The surface covered by the nanobody spans strands, helices and connecting loops, and mixes basic and aromatic side chains with a few acidic and small polar ones. It belongs to bacterial excinuclease ABC subunit C, a nucleotide excision repair protein, represented here by what may be a single domain.

Target sequence: MFFYIYVLESIKDGKRYIGYTNNLKKRIEEHKKGMSFSTKFRLPFELAYFEGCKNIEDAKRRENYLKTTQGRRFLGLRLQEHKRHKTAFGSGS

Starting nanobody (VHH): QVQLVESGGRLVQTGGSLRLSCAASGDTFSDYDMGWFRQAPGKEREFVAAILWDGSYTYYADSVAGRFTISRDNAKNTVALQMNSLKPEDTAIYYCAAQRISYDGDLKKYWGQGTQVTVSS

This is the structural model for those sequences.
């Protein structure tokens, strides 16, 4: 059984939300349905990134890391081409 | 599991200011997003404000935006609601709320017992 660490990016405010779950699809649907007041008022979100591992303590430690300044830098580097393509095409309203 | 205790509710006049506080215990406070809700007699509990676990973002109901400010102090395990320019419509029981998304099931939401705010004309 995998535990997933996931990163949502709010289209409304441009900032991230980071969580973990053993059922990523269900958890993402819960966020979309406004079942969390932590994310309800920041909708809509894009699922920007996720990782999987087999131990919950590894998932918890990774979630905490991704919430740090160093974790933000990791995500920036890890997703640099996605963000470059998004900026190049997403600004044409 | 987190326990929440609100304080600071009282009677104030229209146009006045009031600061509510919520003390958290029983778990790691910095793992929780925090919020304030309110319930007037005969109405459903409604969202007022929220602040993320790290304080990086705040959200407000339209009815209080520009008048209320949510803040948190992770060193003291507290969340506060500064309420300015109070109106009679702000009269309600105010509830502190905490939420952490658990991996093992349904979203868990924890509530305090509430503190009464009454705004007289």
């Amino acid at each position: 059984m995998f535990f997933y660490i996931y990163v949502l990016e709010s289209i409304k405010d441009g900032k991230r939300y980071i969580g973990y779950t053993n059922n990523l699809k269900k958890r993402i649907e819960e966020h979309k349905k406004g079942m969390s007041f932590s994310t309800k008022f920041r909708l809509p979100f894009e699922l920007a990134y996720f990782e999987g591992c087999k131990n919950i303590e590894d998932a918890k430690r990774r979630e905490n890391y991704l919430k740090t300044t160093q974790g933000r830098r990791f995500l920036g580097l890890r997703l640099q081409e996605h963000k470059r393509h998004k900026t190049a095409f997403g600004s044409g309203s | 599991q987190v326990q929440l205790v609100e304080s600071g509710g009282r009677l104030v006049q229209t146009g006045g200011s009031l600061r509510l506080s919520c003390a958290a215990s029983g778990d790691t406070f910095s793992d929780y997003d925090m919020g304030w809700f309110r319930q007037a007699p005969g109405k459903e509990r409604e969202f007022v404000a929220a602040i993320l676990w790290d304080g990086s973002y705040t959200y407000y109901a339209d009815s209080v935006a520009g008048r209320f400010t949510i803040s948190r102090d992770n060193a003291k395990n507290t969340v506060a609601l500064q309420m300015n320019s109070l109106k009679p419509e702000d009269t309600a029981i105010y509830y502190c709320a905490a939420q952490r998304i658990s991996y093992d099931g349904d979203l868990k939401k924890y509530w305090g017992q509430g503190t009464q705010v009454t705004v007289s004309s």

The structures were modeled, not measured, so every effect on binding described here is a prediction. Numbering runs sequentially along each chain and follows no antibody scheme. Each variant was built on, and compared with, the best design so far, called the template. The first template, the starting nanobody, could not be placed on the target with confidence.

The first variant combined Ala97→Met and Asp104→Gln in CDR3, and it underperformed in silico. One mutation added nonpolar bulk and the other removed a negative charge. With neither design reliably docked, the result could not be traced to a contact or to either mutation.

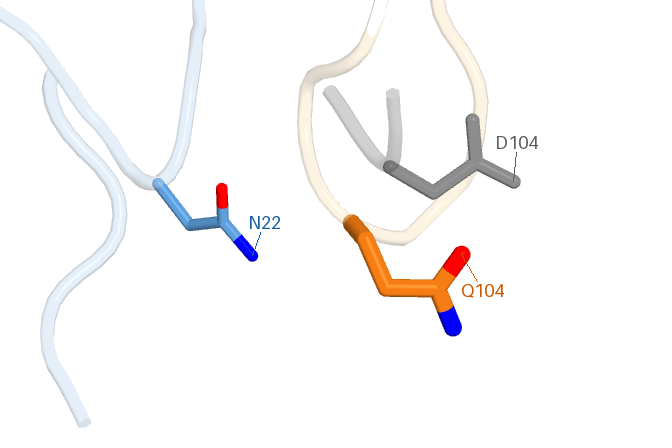
Asp104→Gln near target Asn22, with the old side chain in gray, the new one in orange and the target's residues in blue. In every panel, a dashed line is a polar contact in that particular model; the description keeps to bonds found in a majority of the models.

Tyr57→Lys, in CDR2, was predicted to be damaging. An aromatic ring gave way to a flexible, positively charged chain, and the nanobody's placement remained uncertain.

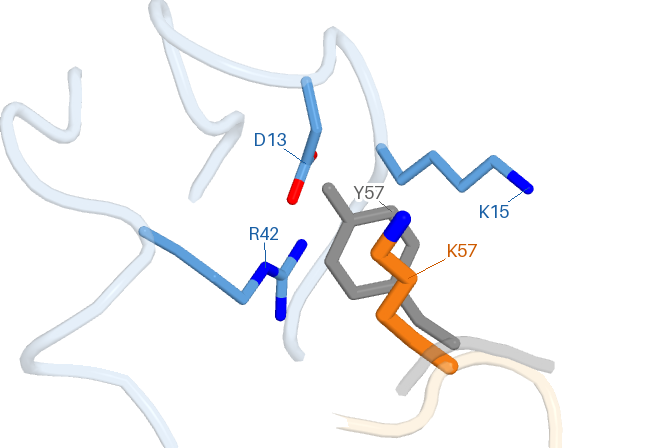
Tyr57→Lys with target Asp13, Lys15 and Arg42.

With Asp33→Ser in CDR1, predicted affinity decreased. Serine kept some capacity for hydrogen bonding but gave up the charge and reach of aspartate. No dependable model showed whether that was the cause.

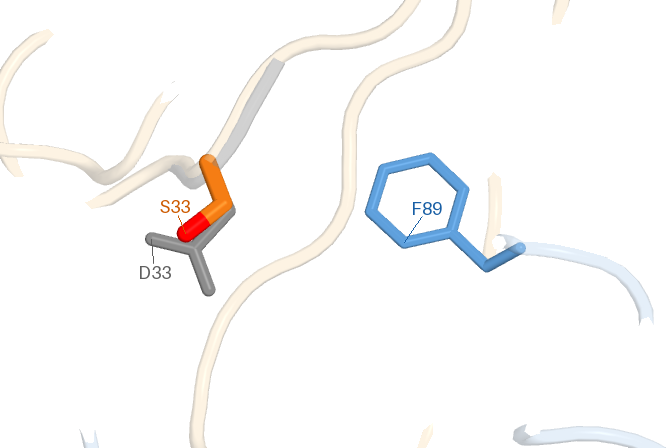
Asp33→Ser near target Phe89, with the old binder laid onto the new pose.

Asp33→Pro in CDR1, together with Gly105→Lys in CDR3, underperformed in silico. Introducing proline and removing glycine both restrict the backbone, so either loop might have been disturbed, but the complex was too uncertain to tell.

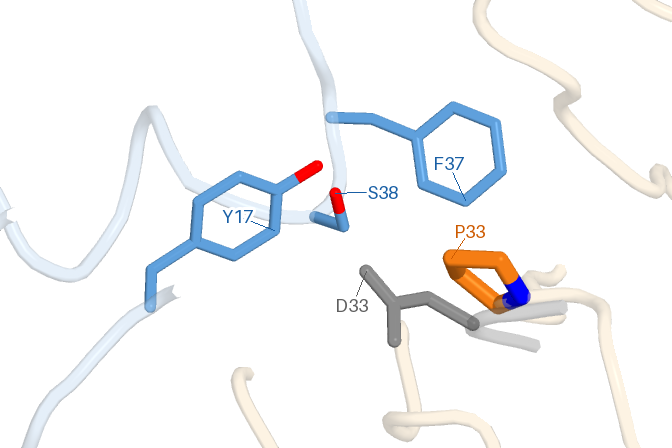
Asp33→Pro with target Tyr17, Phe37 and Ser38.

Pairing Asp33→Lys in CDR1 with Trp53→Gln in CDR2 was predicted to be damaging. This reversed a charge and exchanged a large ring for a polar amide. The nanobody still had no well-defined position, and the two effects could not be separated.

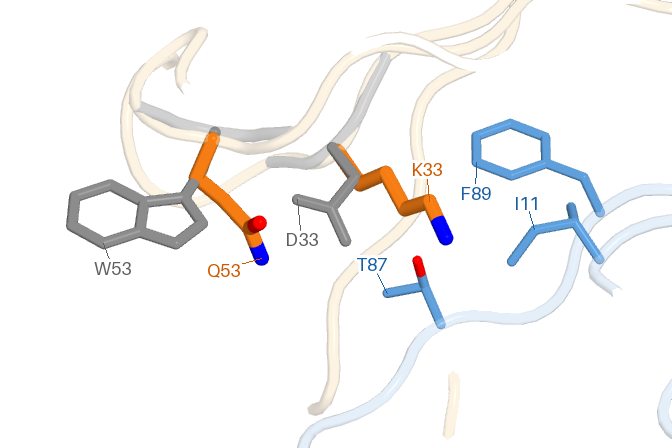
Asp33→Lys and Trp53→Gln with target Ile11, Thr87 and Phe89, the old binder laid onto the new pose.

Tyr57→Arg decreased predicted affinity. Both basic replacements at this CDR2 position had now fared poorly, which suggested that positive charge was unwelcome there, although no trustworthy contacts supported the idea.

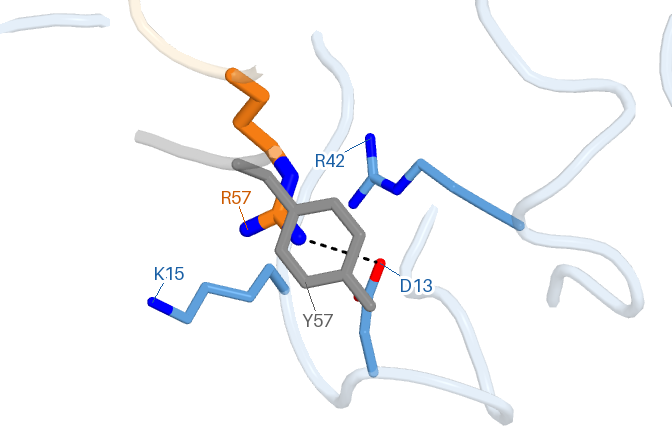
Tyr57→Arg with target Asp13, Lys15 and Arg42.

A variant carrying Gln99→Val and Tyr103→Trp, both in CDR3, underperformed in silico. It removed a polar amide and enlarged an aromatic ring. The added hydrophobicity did not settle the docking, and neither mutation could be blamed alone.

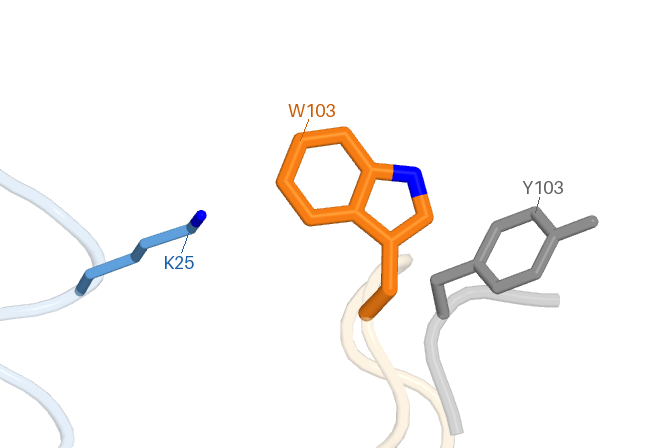
Tyr103→Trp near target Lys25, with the old binder laid onto the new pose.

Tyr57→Glu was predicted to be tolerated, roughly matching the template without replacing it. An acid thus did better here than lysine or arginine, hinting that the sign of the charge mattered, though this too was a comparison between poorly defined complexes.

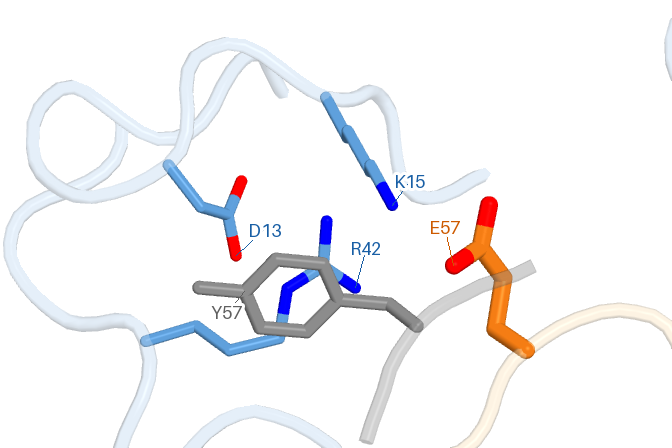
Tyr57→Glu with target Asp13, Lys15 and Arg42.

For Asp33→Asn in CDR1 plus Tyr103→Phe in CDR3, predicted affinity decreased. Both were conservative, removing a charge and a hydroxyl respectively. No reliable interface emerged to explain the loss.

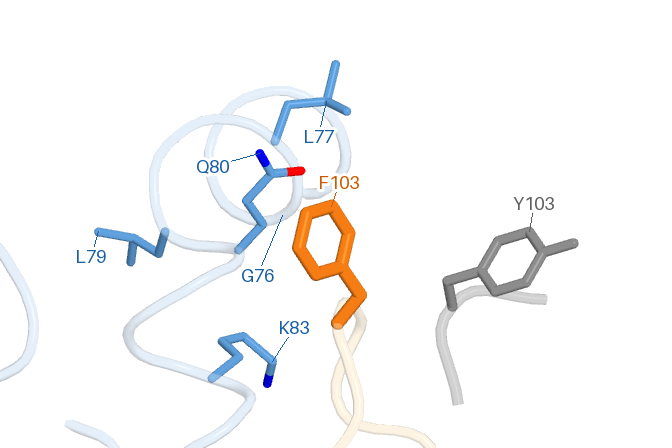
Tyr103→Phe with target Leu77, Leu79, Gln80 and Lys83, the old binder laid onto the new pose.

Tyr59→Phe, in CDR2, left predicted affinity essentially unchanged, and the starting nanobody remained the template. Since the binding mode was still unresolved, this said little about the value of the hydroxyl in a formed interface.

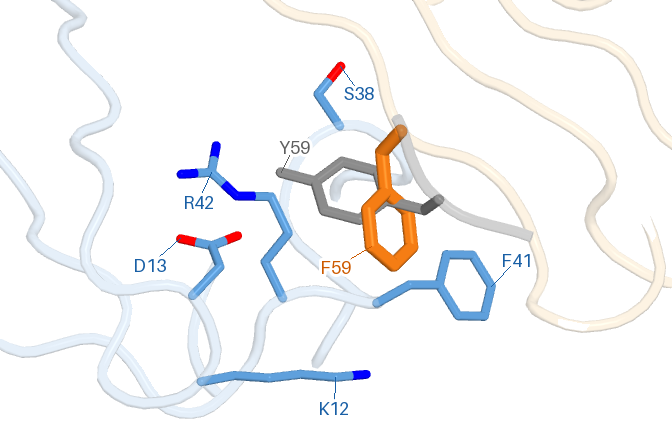
Tyr59→Phe with target Lys12, Phe41 and Arg42.

Leu107→Ile, in CDR3, outperformed the template in silico by a wide margin and took its place. The nanobody now docked with confidence, with Ile107 resting against the target's helical Glu30 and the loop residues Met35 and Ser36. Leucine and isoleucine are isomers of similar hydrophobicity, so shape was the likely difference. Branching closer to the backbone may have suited this patch or steadied CDR3, although leucine's own contacts were unknown.

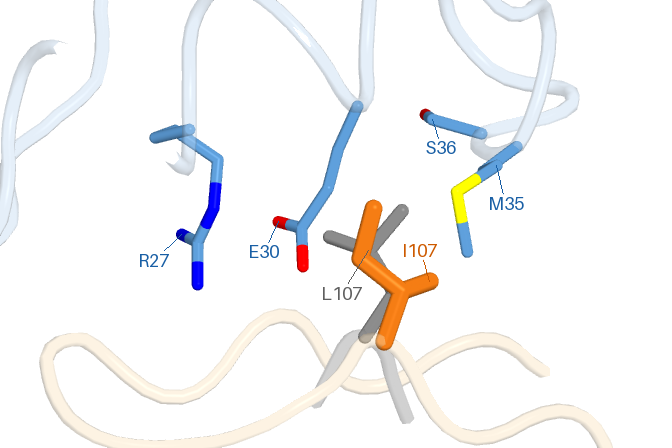
Leu107→Ile with target Glu30, Met35 and Ser36.

Gln99→Glu, in CDR3, was predicted to be tolerated but brought no clear gain and was not kept. Glutamine had hydrogen-bonded to target Ser36, Ser38 and the Phe37 backbone while lying against Ser36 and Phe37. Glutamate preserved all this and added a bond to the Ser38 backbone. Elsewhere, binder Asp33 gained packing against target Ser38, and binder Leu52 lost its contact with target Tyr17. The loop apparently accepted a hydrogen-bonding side chain of this length whether neutral or acidic.

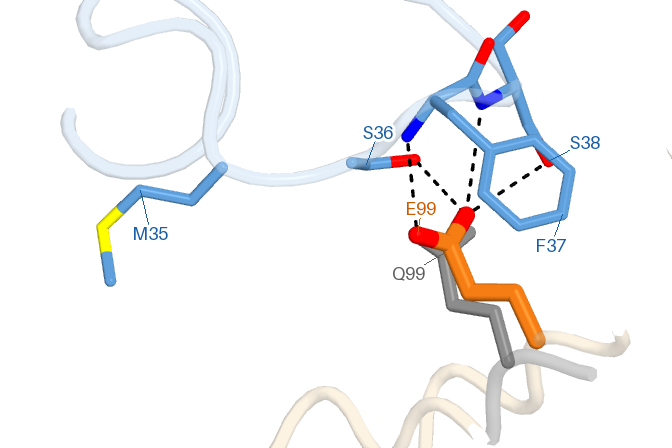
Gln99→Glu with target Ser36, Phe37 and Ser38.

Trp53→His with Tyr59→Arg, both in CDR2, underperformed in silico. Trp53 had only grazed target Glu63, Asn64 and Lys67, whereas histidine formed a hydrogen bond to Lys67. Tyr59 had stacked against target Phe41 and Arg42 and hydrogen-bonded to Lys12 and the Phe41 backbone. Arginine kept only the backbone bond and brought its positive charge close to Lys12. Binder Leu52 again lost target Tyr17. Lost packing and repulsion at position 59 offered the likeliest explanation, but neither mutation was tested alone.

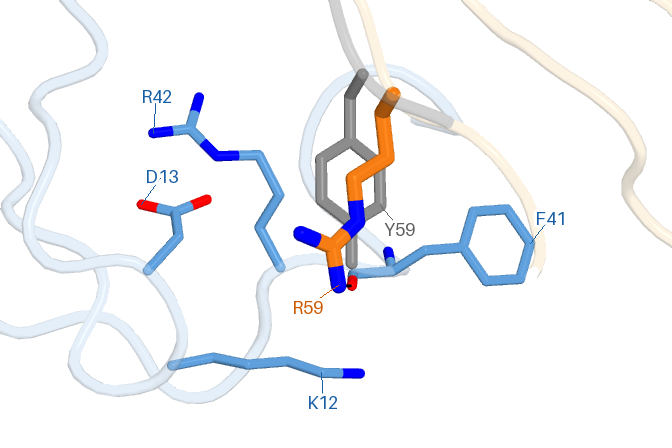
Tyr59→Arg with target Lys12, Phe41 and Arg42.

The combination of Tyr57→Phe in CDR2 and Lys109→His in CDR3 was predicted to be advantageous and became the template. Phenylalanine gave up tyrosine's hydrogen bond to target Asp13 but still lay against Lys15 and Arg42, whose long side chains offer a surface for a ring. Histidine, like lysine before it, bonded to the target's Met35 backbone and leaned on its Phe37. The contact between binder Leu52 and target Tyr17 disappeared here too, so it seemed dispensable. Shedding positive charge near a largely basic surface might have helped, but the contacts did not explain the gain, and the credit belonged to the pair.

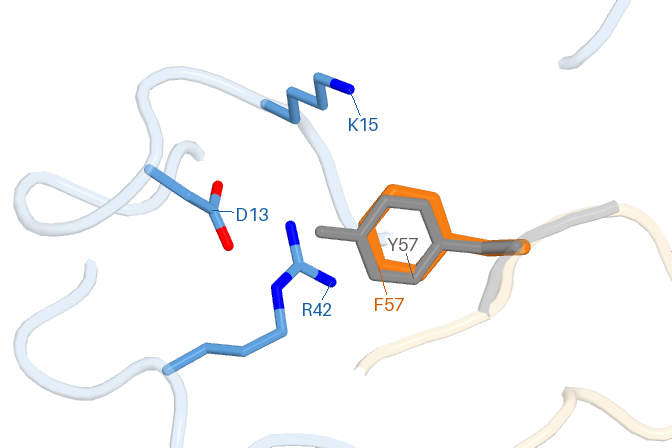
Tyr57→Phe with target Asp13, Lys15 and Arg42.

With Ile107→Gln, predicted affinity decreased sharply. Isoleucine had been seated against target Glu30, Met35 and Ser36, and with glutamine the whole nanobody lost its well-defined placement. Taken with the earlier leucine, this suggested that the CDR3 position needed both a nonpolar side chain and a particular shape.

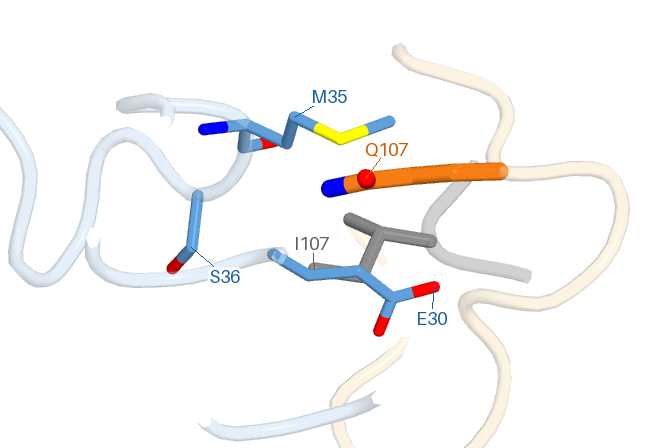
Ile107→Gln with target Glu30, Met35 and Ser36, the variant laid onto the earlier design's pose.

Trp53→Asp, in CDR2, outperformed the template in silico and was carried forward. The large ring had merely brushed target Glu63, Asn64 and Lys67, and aspartate made only a glancing contact with Lys67. No salt bridge appeared at this position, so direct contacts did not account for the improvement. Removing a poorly buried ring, or adding negative charge near a lysine, may have contributed.

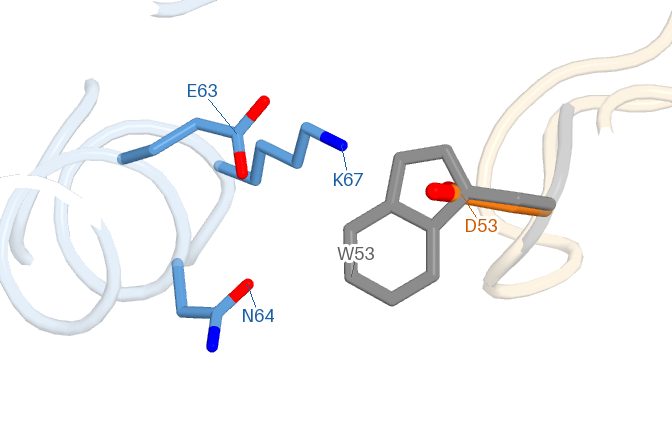
Trp53→Asp with target Glu63, Asn64 and Lys67.

Phe57→Trp was predicted to be damaging, and phenylalanine stayed. The smaller ring had reached both Lys15 and Arg42 of the target, while tryptophan kept only Arg42, presumably because it fitted the site less well. These basic neighbors also offered a possible reason why lysine and arginine had fared worse than glutamate here, though those variants had never docked reliably.

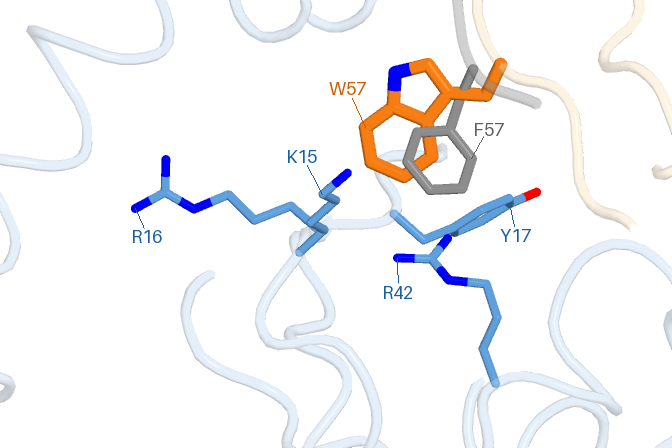
Phe57→Trp with target Lys15, Tyr17 and Arg42.

Asp33→Glu in CDR1, combined with Tyr103→Asp in CDR3, greatly underperformed in silico. Glutamate retained aspartate's hydrogen bond to target Ser38 and added packing and a hydrogen bond with Tyr17. Tyr103 had nestled among target Phe3, Tyr20, Thr21, Asn22 and Ile56, with backbone-mediated hydrogen bonds to Thr21 and Asn22. Aspartate there touched only Tyr20 and Ile56 and lost those bonds. The salt bridge from binder Asp54 to target Lys67 also broke. Putting a short acid into a largely nonpolar site was the probable cause, although a contribution from Glu33 could not be excluded.

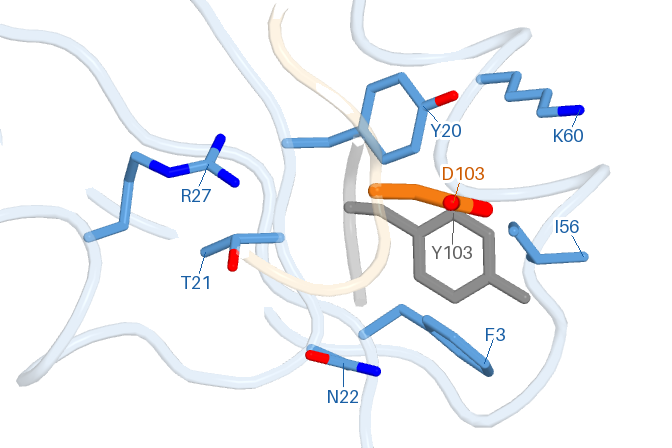
Tyr103→Asp with target Phe3, Tyr20, Thr21, Asn22 and Ile56.

The best design carried Trp53→Asp, Tyr57→Phe, Leu107→Ile and Lys109→His. It far outperformed the starting nanobody in silico and had a confidently modeled interface.

Final sequence: QVQLVESGGRLVQTGGSLRLSCAASGDTFSDYDMGWFRQAPGKEREFVAAILDDGSFTYYADSVAGRFTISRDNAKNTVALQMNSLKPEDTAIYYCAAQRISYDGDIKHYWGQGTQVTVSS

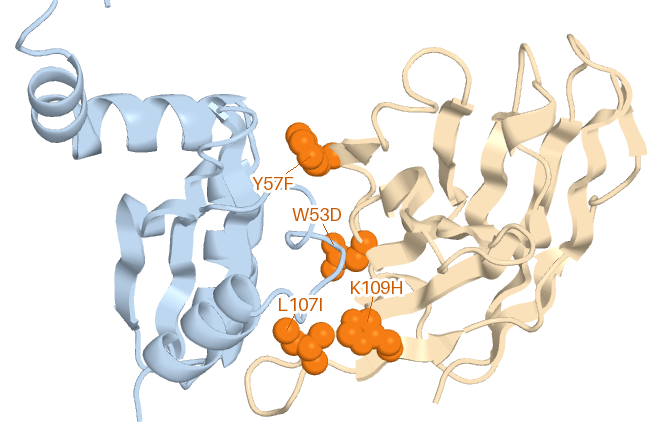
The whole final complex, with the target in pale blue, the binder in pale orange and the side chains that differ from the start as orange spheres.

Against this target, the predictions favored a binder that gripped the loop from Met35 to Arg42, with CDR3 also reaching the neighboring helix and strands. The clearest preference was for isoleucine at binder position 107, against target Glu30, Met35 and Ser36. Target Phe37 was enclosed by binder Phe37, Ala50, Ala97, Gln99 and His109, and target Phe41 by binder Phe37, Phe47 and Tyr59, so the framework shared in the interface. Glutamine or glutamate at binder position 99 suited target Ser36 and Ser38, and binder Asp33 also bonded to Ser38. Every variant that replaced Asp33 fared worse, though only serine was tried alone.

The models also favored tyrosine at binder position 103, against target Phe3, Tyr20 and Ile56, and six-membered rings at positions 57 and 59, beside target Lys12, Lys15 and Arg42. A small acid was preferred to tryptophan at position 53. Binder Asp54 and Asp106 formed salt bridges with target Lys67 and Lys26 respectively, although Asp106 also lay near the like-charged target Glu30. The predictions argued against leucine or glutamine at binder position 107, against tryptophan or a positive charge at 57 and, on the weaker evidence of paired mutations, against arginine at 59 and a short acid at 103.